Interviewer: Let's begin with the surface the binder covers. The target is a DUF3168 domain-containing protein from Winkia, the binder is a nanobody, and residues are numbered straight along each chain.
Target: MRPGGTAKDLQETLARLLADAAVAEYAEQYDQLSLPPVFFNRFPPKPDTAILITVYDRLPVRNPNLEGCRVWKVQARCRARVSAAPLAEAVEDALVGDQKAPNIAHVSEPTRLPLGPDQTGRDELSLNFTIVTNH
Starting binder: EVQLVESGGGLVQAGGSLRLFCAASGFTVSSYTMAWLRQAPGKRREWVALIYTSGIILYADSVKDRFTISRDNAKNTVSLQMNSLKPEDTAIYFCARFPSRDDRLWGQGTQVTVSS

A model of the two together, with the target as the first chain:
């Protein structure tokens, strides 16, 4: 087995962490929108308020203290019509820290990047995390 | 024993205001994500206002700047102040608790009707 799981495994684990914290909801298909939904790959046109999780890099492990781990670069893009900042703050509060899930050792404090409005005027804000997984 | 009871619904003219109340028993409202949702005839149920355990508040775009969610931890209640009401706001309004999917709790709802 590969140490640290796959990028898809990590994306799903983070989505479930947000759902378990009641910050968002996560499903394969969304019938109703009781909480802001989580998507992977790309945002759909609706709803306006949503979170997009992307694993965009896996760093080589060169630190012997991290043997058997994977180090990932992960983006949570938060979207809302007027301001994404409240949603981004809630996402950060839910994800940051140690031992957030059995195979997630650490989620860093993120770099926060305002992305400005999209083509329909919705605000987007990126939270860029470094995440350490183990097995 | 865990219960949510909504009140304050009614008929109001467009441009008017209404305040909804949600009384919780059997749990502490500050320990859960609390939300107001609404369902208009023939439409999906949708969240309109959320307050997270941290106190962070989120509004649906359709109600932003018109609705205000608040939490009174001493009275163990959540309320929704609705201003500048429009006929499109006509719906059954639900108070809900979100800890996990299996532990989700909803009230019976309170009808809000906005006439033109």
């Amino acid at each position: 087995m590969r140490p640290g799981g796959t990028a898809k495994d990590l994306q799903e684990t983070l989505a479930r962490l947000l759902a378990d914290a009641a910050v968002a909801e996560y499903a394969e298909q969304y019938d109703q929108l009781s909480l802001p939904p989580v998507f992977f790959n790309r945002f759909p046109p609706k709803p306006d308020t949503a979170i997009l999780i992307t694993v965009y890099d896996r760093l080589p492990v060169r630190n012997p203290n991290l043997e058997g781990c994977r180090v990932w670069k992960v983006q949570a893009r938060c979207r809302a019509r007027v301001s994404a900042a409240p949603l981004a703050e809630a996402v950060e509060d839910a994800l940051v820290g140690d031992q957030k899930a059995p195979n997630i050792a650490h989620v860093s404090e993120p770099t926060r990047l305002p992305l400005g409005p999209d083509q329909t005027g919705r605000d987007e804000l990126s939270l860029n995390f470094t995440i350490v997984t183990n097995h | 024993e865990v219960q949510l009871v909504e009140s304050g619904g009614g008929l109001v003219q467009a441009g008017g205001s209404l305040r909804l109340f949600c009384a919780a028993s059997g749990f502490t409202v500050s320990s859960y994500t609390m939300a107001w949702l609404r369902q208009a005839p023939g439409k999906r149920r949708e969240w309109v206002a959320l307050i997270y355990t941290s106190g962070i508040i989120l509004y649906a775009d359709s109600v932003k700047d018109r609705f205000t969610i608040s939490r009174d931890n001493a009275k163990n209640t959540v309320s929704l102040q609705m201003n500048s009401l429009k006929p499109e706001d006509t719906a059954i309004y639900f108070c809900a608790r979100f800890p996990s999917r299996d532990d989700r709790l909803w009230g019976q709802g309170t009808q809000v009707t906005v006439s033109s």
What does the binder sit on?

Designer: A mostly greasy patch with charged edges. The target's loop L33 to P36 lies under the binder's framework residue W47 and under L50 and F98. A second loop offers the backbone of A22 and V23 to T33 and Y52, and the helix around P86, L87, E89 and A90 meets CDR2, the binder's second loop. D20, D31, D48 and R81 supply charge. Everything here, poses and outcomes alike, is computed by structure prediction; nothing has been measured at the bench.

Interviewer: The first mutant changes CDR2: S to A at position 54, I to L at 57 and L to F at 58. How would that change the interaction with the target?

Designer: It is predicted to weaken it greatly, so the baseline stays. L58 rests against the target's P86 and L87, while S54 and I57 make only light contact. With the mutations, the model finds no pose it trusts. The bulkier F58 may not fit, but the three changes aren't separated.

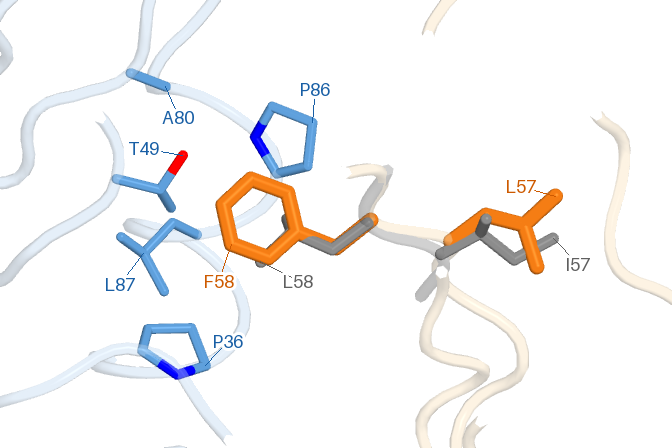
L58F and I57L near the target's P36, T49, A80, P86 and L87, laid onto the earlier design's pose; old side chains are gray, new ones orange and target residues blue. Dashes in these pictures mark polar contacts in a single prediction; the description keeps to bonds found in a majority of the models.

Interviewer: Next, T to R at position 53 and S to Y at 54 in CDR2, with P to G at 99 and S to F at 100 in CDR3, the third loop. Is this deleterious to binding?

Designer: No, the prediction is better binding, and all four mutations enter the baseline. S100 has no steady contact, whereas F100 lies against the target's D20. R44 and R104 also gain salt bridges, with D31 and E25. R53 touches nothing steadily, and Y54 and G99 touch as lightly as their predecessors. The larger side chain at 100 probably helps, though the mutations arrive together.

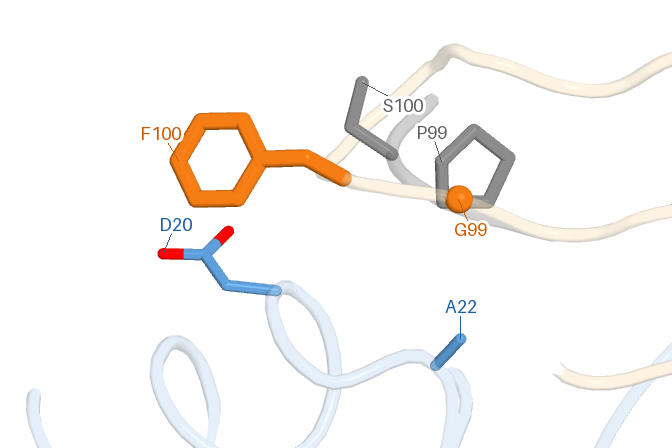
S100F and P99G beside the target's D20 and A22.

Interviewer: Now T to P at position 33 in CDR1, L to I at 58 and F to W at 100. Can you tell me whether binding gets worse or better?

Designer: Much worse, most likely, and the baseline is kept. T33's side chain hydrogen-bonds to the backbone of A22, L58 sits on L87, and F100 covers D20. None of these can be placed reliably in the mutant. Proline has no hydroxyl to replace threonine's hydrogen bond, which may contribute.

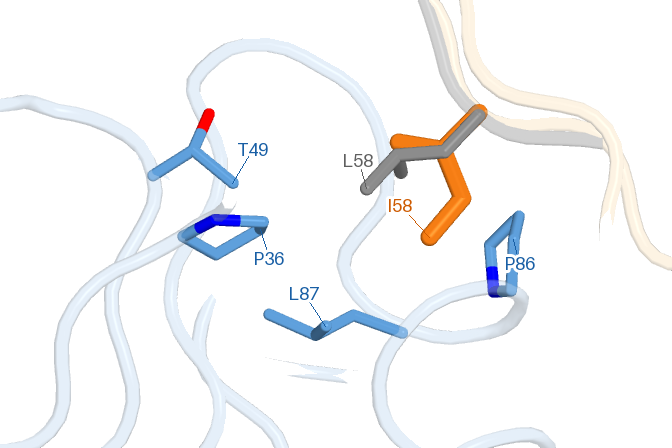
L58I near the target's P36, T49, P86 and L87, laid onto the earlier design's pose.

Interviewer: Take Y to F at position 54, F to Y at 100 and R to W at 101. Would one expect this mutant to bind less well than the baseline?

Designer: Yes, it is predicted to bind far less well, and nothing is carried forward. R101 forms a salt bridge with the target's D20, while Y54 only grazes D93. The mutant yields no dependable pose. Tryptophan carries no charge to pair with D20, a likely part of the loss, although the other two changes can't be excluded.

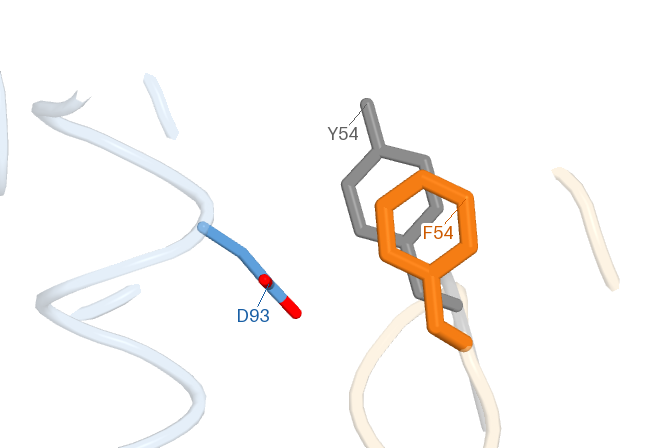
Y54F beside the target's D93.

Interviewer: Consider L to V at position 50, I to G at 56 and F to Y at 98. Would these strengthen how the binder grips the target?

Designer: Yes, they are predicted to strengthen it, and this mutant becomes the baseline. Y98 keeps F98's contacts with S34 and L35 and adds a side-chain hydrogen bond to the backbone of S34. Meanwhile V50 lets go of P36 but keeps L35, and G56 gives up most of I56's contact with P86, E89 and A90. The added hydroxyl at 98 is a plausible source of the gain, but not a proven one.

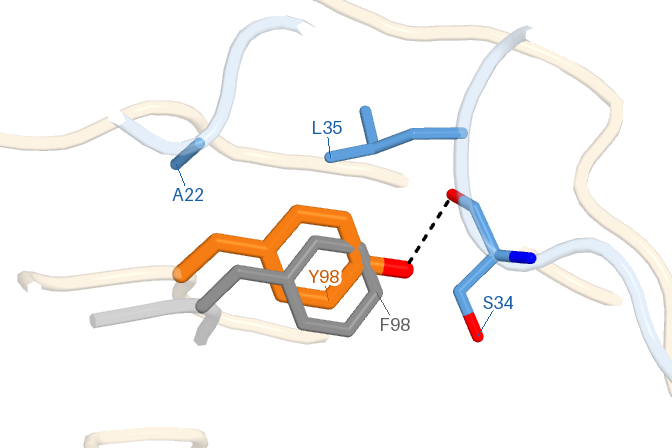
F98Y with the target's A22, S34 and L35.

Interviewer: The next mutant has I to V at position 57, Y to F at 98, R to K at 101 and R to Y at 104. Does it improve complementarity at the interface?

Designer: No, binding is predicted to worsen sharply, and the baseline stands. F98 still covers S34 and L35 but loses the hydrogen bond. K101 stays against D20 without R101's salt bridge or backbone hydrogen bond, and Y104 has no steady partner. V57 changes little. The lost polar contacts probably matter, but their shares can't be divided.

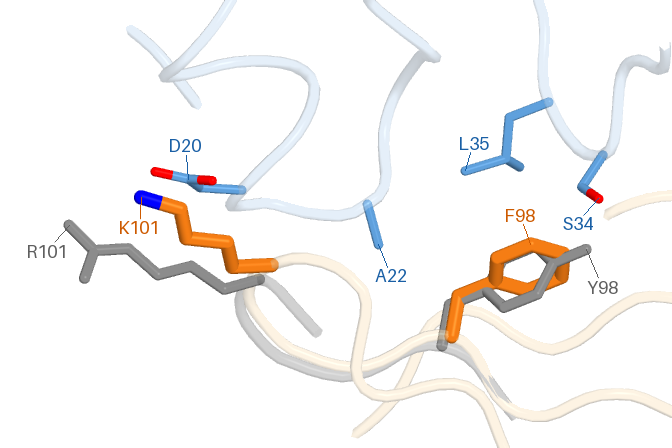
Y98F and R101K with the target's D20, A22, S34 and L35.

Interviewer: R to K at position 101 returns, now with Y to S at 54 and Y to T at 59. How would this change the interaction?

Designer: It would strengthen it, according to the prediction, and all three mutations are adopted. That is surprising at 54, where Y54 hydrogen-bonds to the backbone of P86 and covers E89 and A90, while S54 barely reaches the target. K101 keeps its backbone hydrogen bond to D20 this time, and T59 touches T49 as lightly as Y59 did. Elsewhere, Y52 reaches L87 and D65 forms a salt bridge with R81, while D61 loses its own. The contacts don't clearly explain the gain.

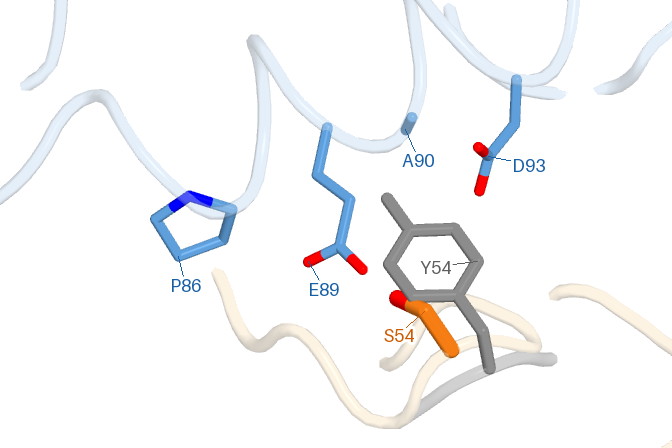
Y54S near the target's P86, E89, A90 and D93.

Interviewer: Is V to I at position 50, with S to D at 54 and I to K at 57, deleterious to binding?

Designer: No, it is predicted to be about neutral, so the baseline is retained. I50 touches P36 as well as L35, but W47 loses its contact with P36. D54 puts a negative charge near the target's E89, and K57 meets P86 as lightly as I57. Small gains and losses may simply cancel.

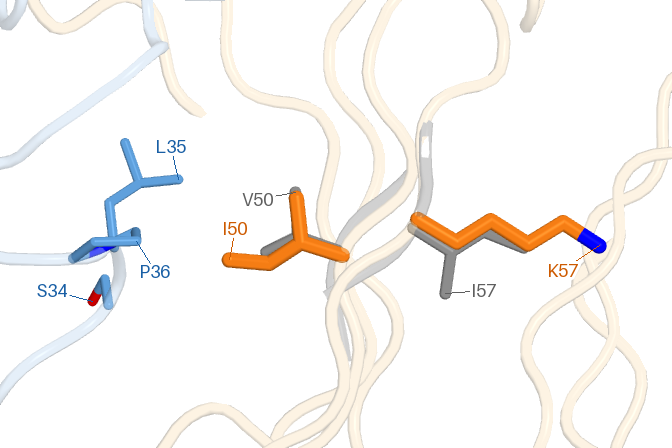
V50I and I57K near the target's S34, L35 and P36.

Interviewer: What about T to S at position 33, V to I at 50, Y to N at 52 and I to S at 57? Does binding get worse or better?

Designer: Much worse, most likely, and none of it is kept. Y52 hydrogen-bonds to the backbone of V23 and lies against V23, L87 and A90. Asparagine is smaller and not aromatic, so it probably can't cover that area. The mutant has no trustworthy pose, and the other changes, including T33S, may share the blame.

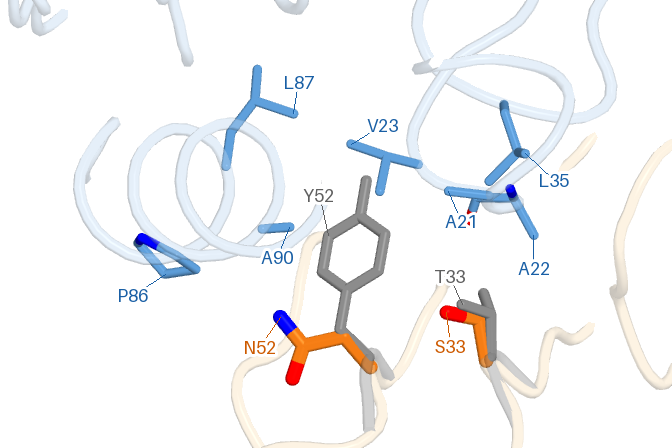
Y52N and T33S near the target's A21, A22, V23, L35, P86, L87 and A90, laid onto the earlier design's pose.

Interviewer: Four neighbours in CDR3 change next: Y to R at position 98, G to F at 99, F to Y at 100 and K to S at 101. Would one expect this mutant to bind less well than the baseline?

Designer: Yes, it is predicted to bind much less well, and the baseline is unchanged. R98 still reaches S34 and L35, and Y100 still lies on D20. But F99 finds no steady partner, and S101 loses both the backbone hydrogen bond and the packing that K101 has with D20. Losing the positive charge there is a likely factor.

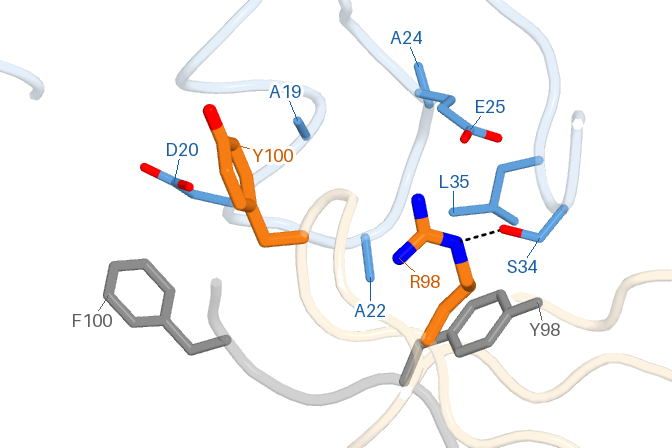
Y98R and F100Y near the target's A19, D20, A22, A24, E25, S34 and L35.

Interviewer: Would V to L at position 50, G to P at 99 and K to V at 101 strengthen the grip?

Designer: No, the model expects a much weaker grip, and the baseline holds. P99 gains contact with A22, but V101 has none with D20, and F100 comes away from D20 too. L50 only skims L35 and P36. Again an uncharged residue replaces lysine beside an aspartate, which probably hurts, though not necessarily alone.

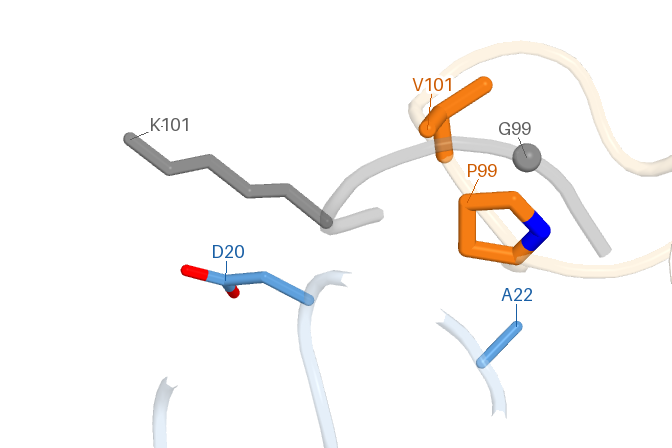
G99P and K101V with the target's D20 and A22.

Interviewer: Does T to A at position 33, with L to N at 58 and F to N at 100, improve complementarity?

Designer: No, binding is predicted to be far worse, and the mutant is dropped. It removes T33's hydrogen bond to A22, while polar asparagines replace L58, which lies on T49 and L87, and F100, which lies on D20. No reliable pose results. Swapping greasy side chains for polar ones is a reasonable suspect, but the mutations aren't isolated.

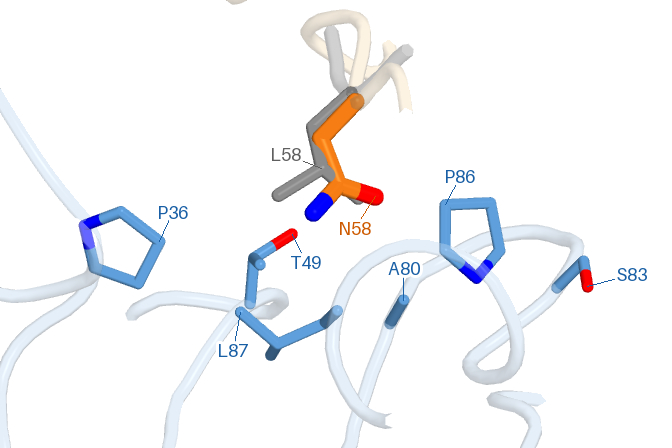
L58N near the target's P36, T49, A80, S83, P86 and L87.

Interviewer: How would Y to D at position 52, S to T at 54 and I to L at 57 change the interaction?

Designer: They would weaken it greatly, by the prediction, so the baseline remains. Y52 is the main contact here; S54 and I57 barely meet the target. Aspartate is small and charged, so it likely can't replace the aromatic ring against V23, L87 and A90. The model gives no firm pose to check that against.

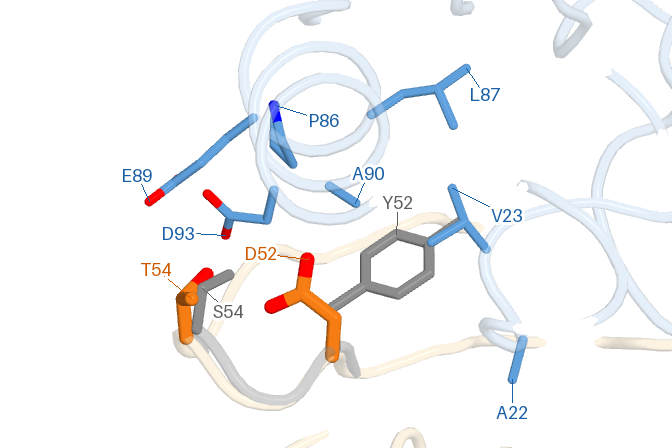
Y52D and S54T near the target's A22, V23, P86, L87, E89, A90 and D93, laid onto the earlier design's pose.

Interviewer: Is G to Y at position 56, with F to N at 100, K to R at 101 and R to K at 104, deleterious?

Designer: Yes, strongly so in the prediction, and the baseline is untouched. Y56 gains contact with E89, and K104 forms a salt bridge with E25. However, N100 hardly meets D20, and R101 leaves D20 for the target's R16, another positive charge. That repulsion may contribute, as may the lost contacts of R44, W47 and Y52.

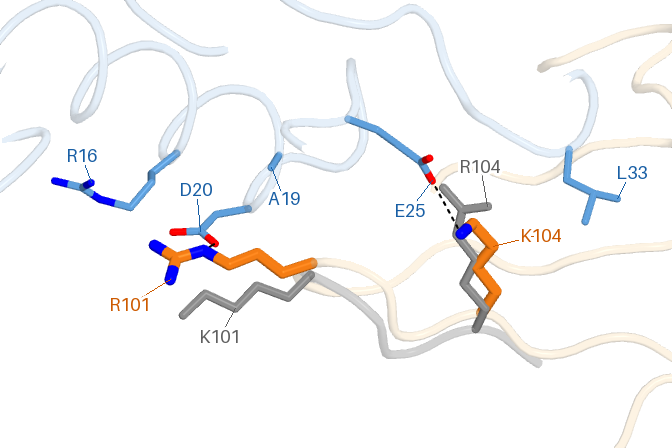
K101R and R104K near the target's R16, A19, D20, E25 and L33, with the old binder laid onto the new pose.

Interviewer: Now T to I at position 33, T to S at 59 and F to L at 100. Can you tell me whether binding to the target gets better or worse with this mutant?

Designer: Worse by a wide margin, most likely, and the baseline stays in place. I33 touches A22 and V23 but can't make T33's side-chain hydrogen bond. L100 moves from D20 to A21, and S59 behaves like T59. V50 and Y52 also lose contacts, with L35 and L87. The missing hydroxyl at 33 may be one cause.

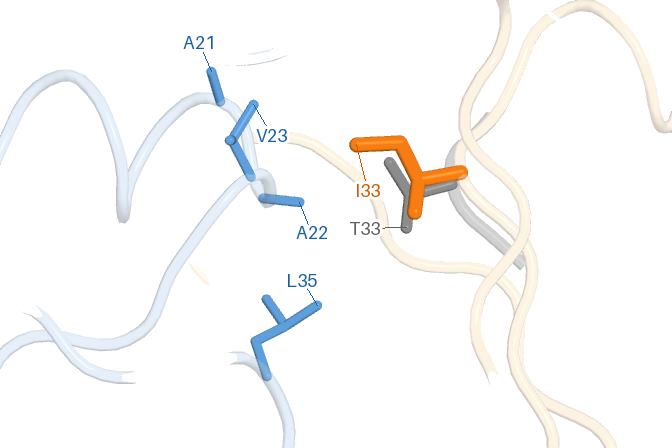
T33I near the target's A21, A22, V23 and L35.

Interviewer: And L to Y at position 58, K to R at 101 and R to Y at 104: would one expect this mutant to bind less well than the baseline?

Designer: Yes, far less well by the prediction, and the baseline is not replaced. L58 lies on T49 and L87, K101 holds D20, and R104 hydrogen-bonds to S34. The mutant gives no convincing pose. Tyrosine may be too large for the space leucine fills, but the two CDR3 changes could matter as much.

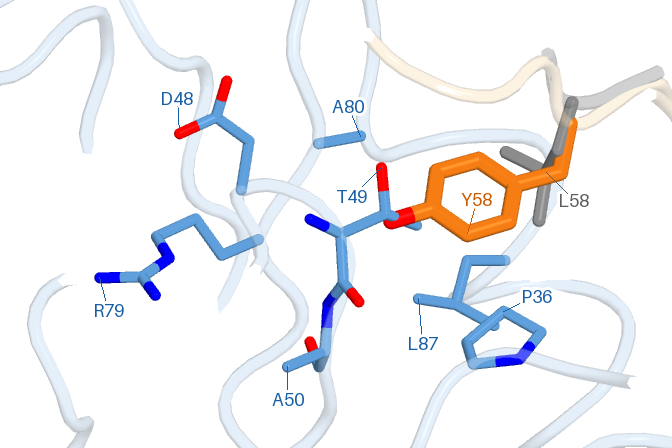
L58Y near the target's P36, D48, T49, A50, R79, A80 and L87, laid onto the earlier design's pose.

Interviewer: Which design is best overall?

Designer: The mutant that brought in S54, T59 and K101. It is predicted to bind far better than the starting design, with a confident interface.
Final binder: EVQLVESGGGLVQAGGSLRLFCAASGFTVSSYTMAWLRQAPGKRREWVAVIYRSGGILTADSVKDRFTISRDNAKNTVSLQMNSLKPEDTAIYFCARYGFKDDRLWGQGTQVTVSS

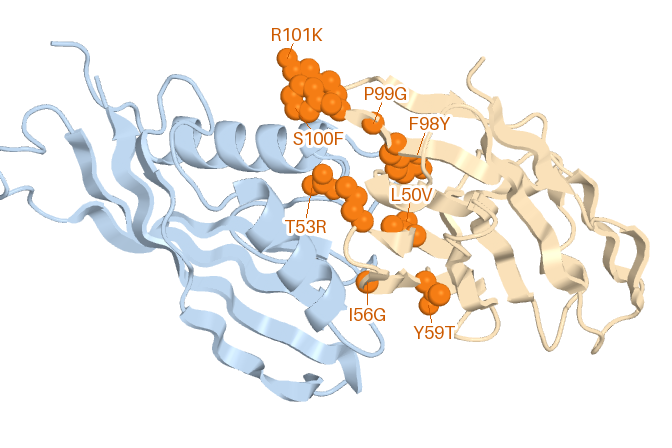
The whole final complex, with the target pale blue, the binder pale orange and the side chains that differ from the start as orange spheres.

Interviewer: So what does this target want from a binder?

Designer: The predictions favor a greasy, aromatic centre with well-placed polar contacts. W47 covers the target's L33 to P36 loop, and Y98 adds a hydrogen bond there. Y52 covers V23, L87 and A90; both smaller, non-aromatic replacements sit in mutants predicted to be much weaker. Keep T33 for the A22 backbone and L58 for T49 and L87, since every substitute tried at either falls in a losing group. At 100, phenylalanine is favored beside D20. At 101, a positive charge suits D20, but lysine and arginine both appear in losing groups too, so the charge alone isn't enough.

R104 also looks worth keeping. Position 50 accepts valine or isoleucine, and 54 and 57 seem tolerant of some changes. Avoid uncharged residues at 101, and don't assume that more contact means better predicted binding: G56 and S54 both arrived in improved mutants while giving contact up. Most of these mutations were tested in groups, so the individual lessons remain inferences.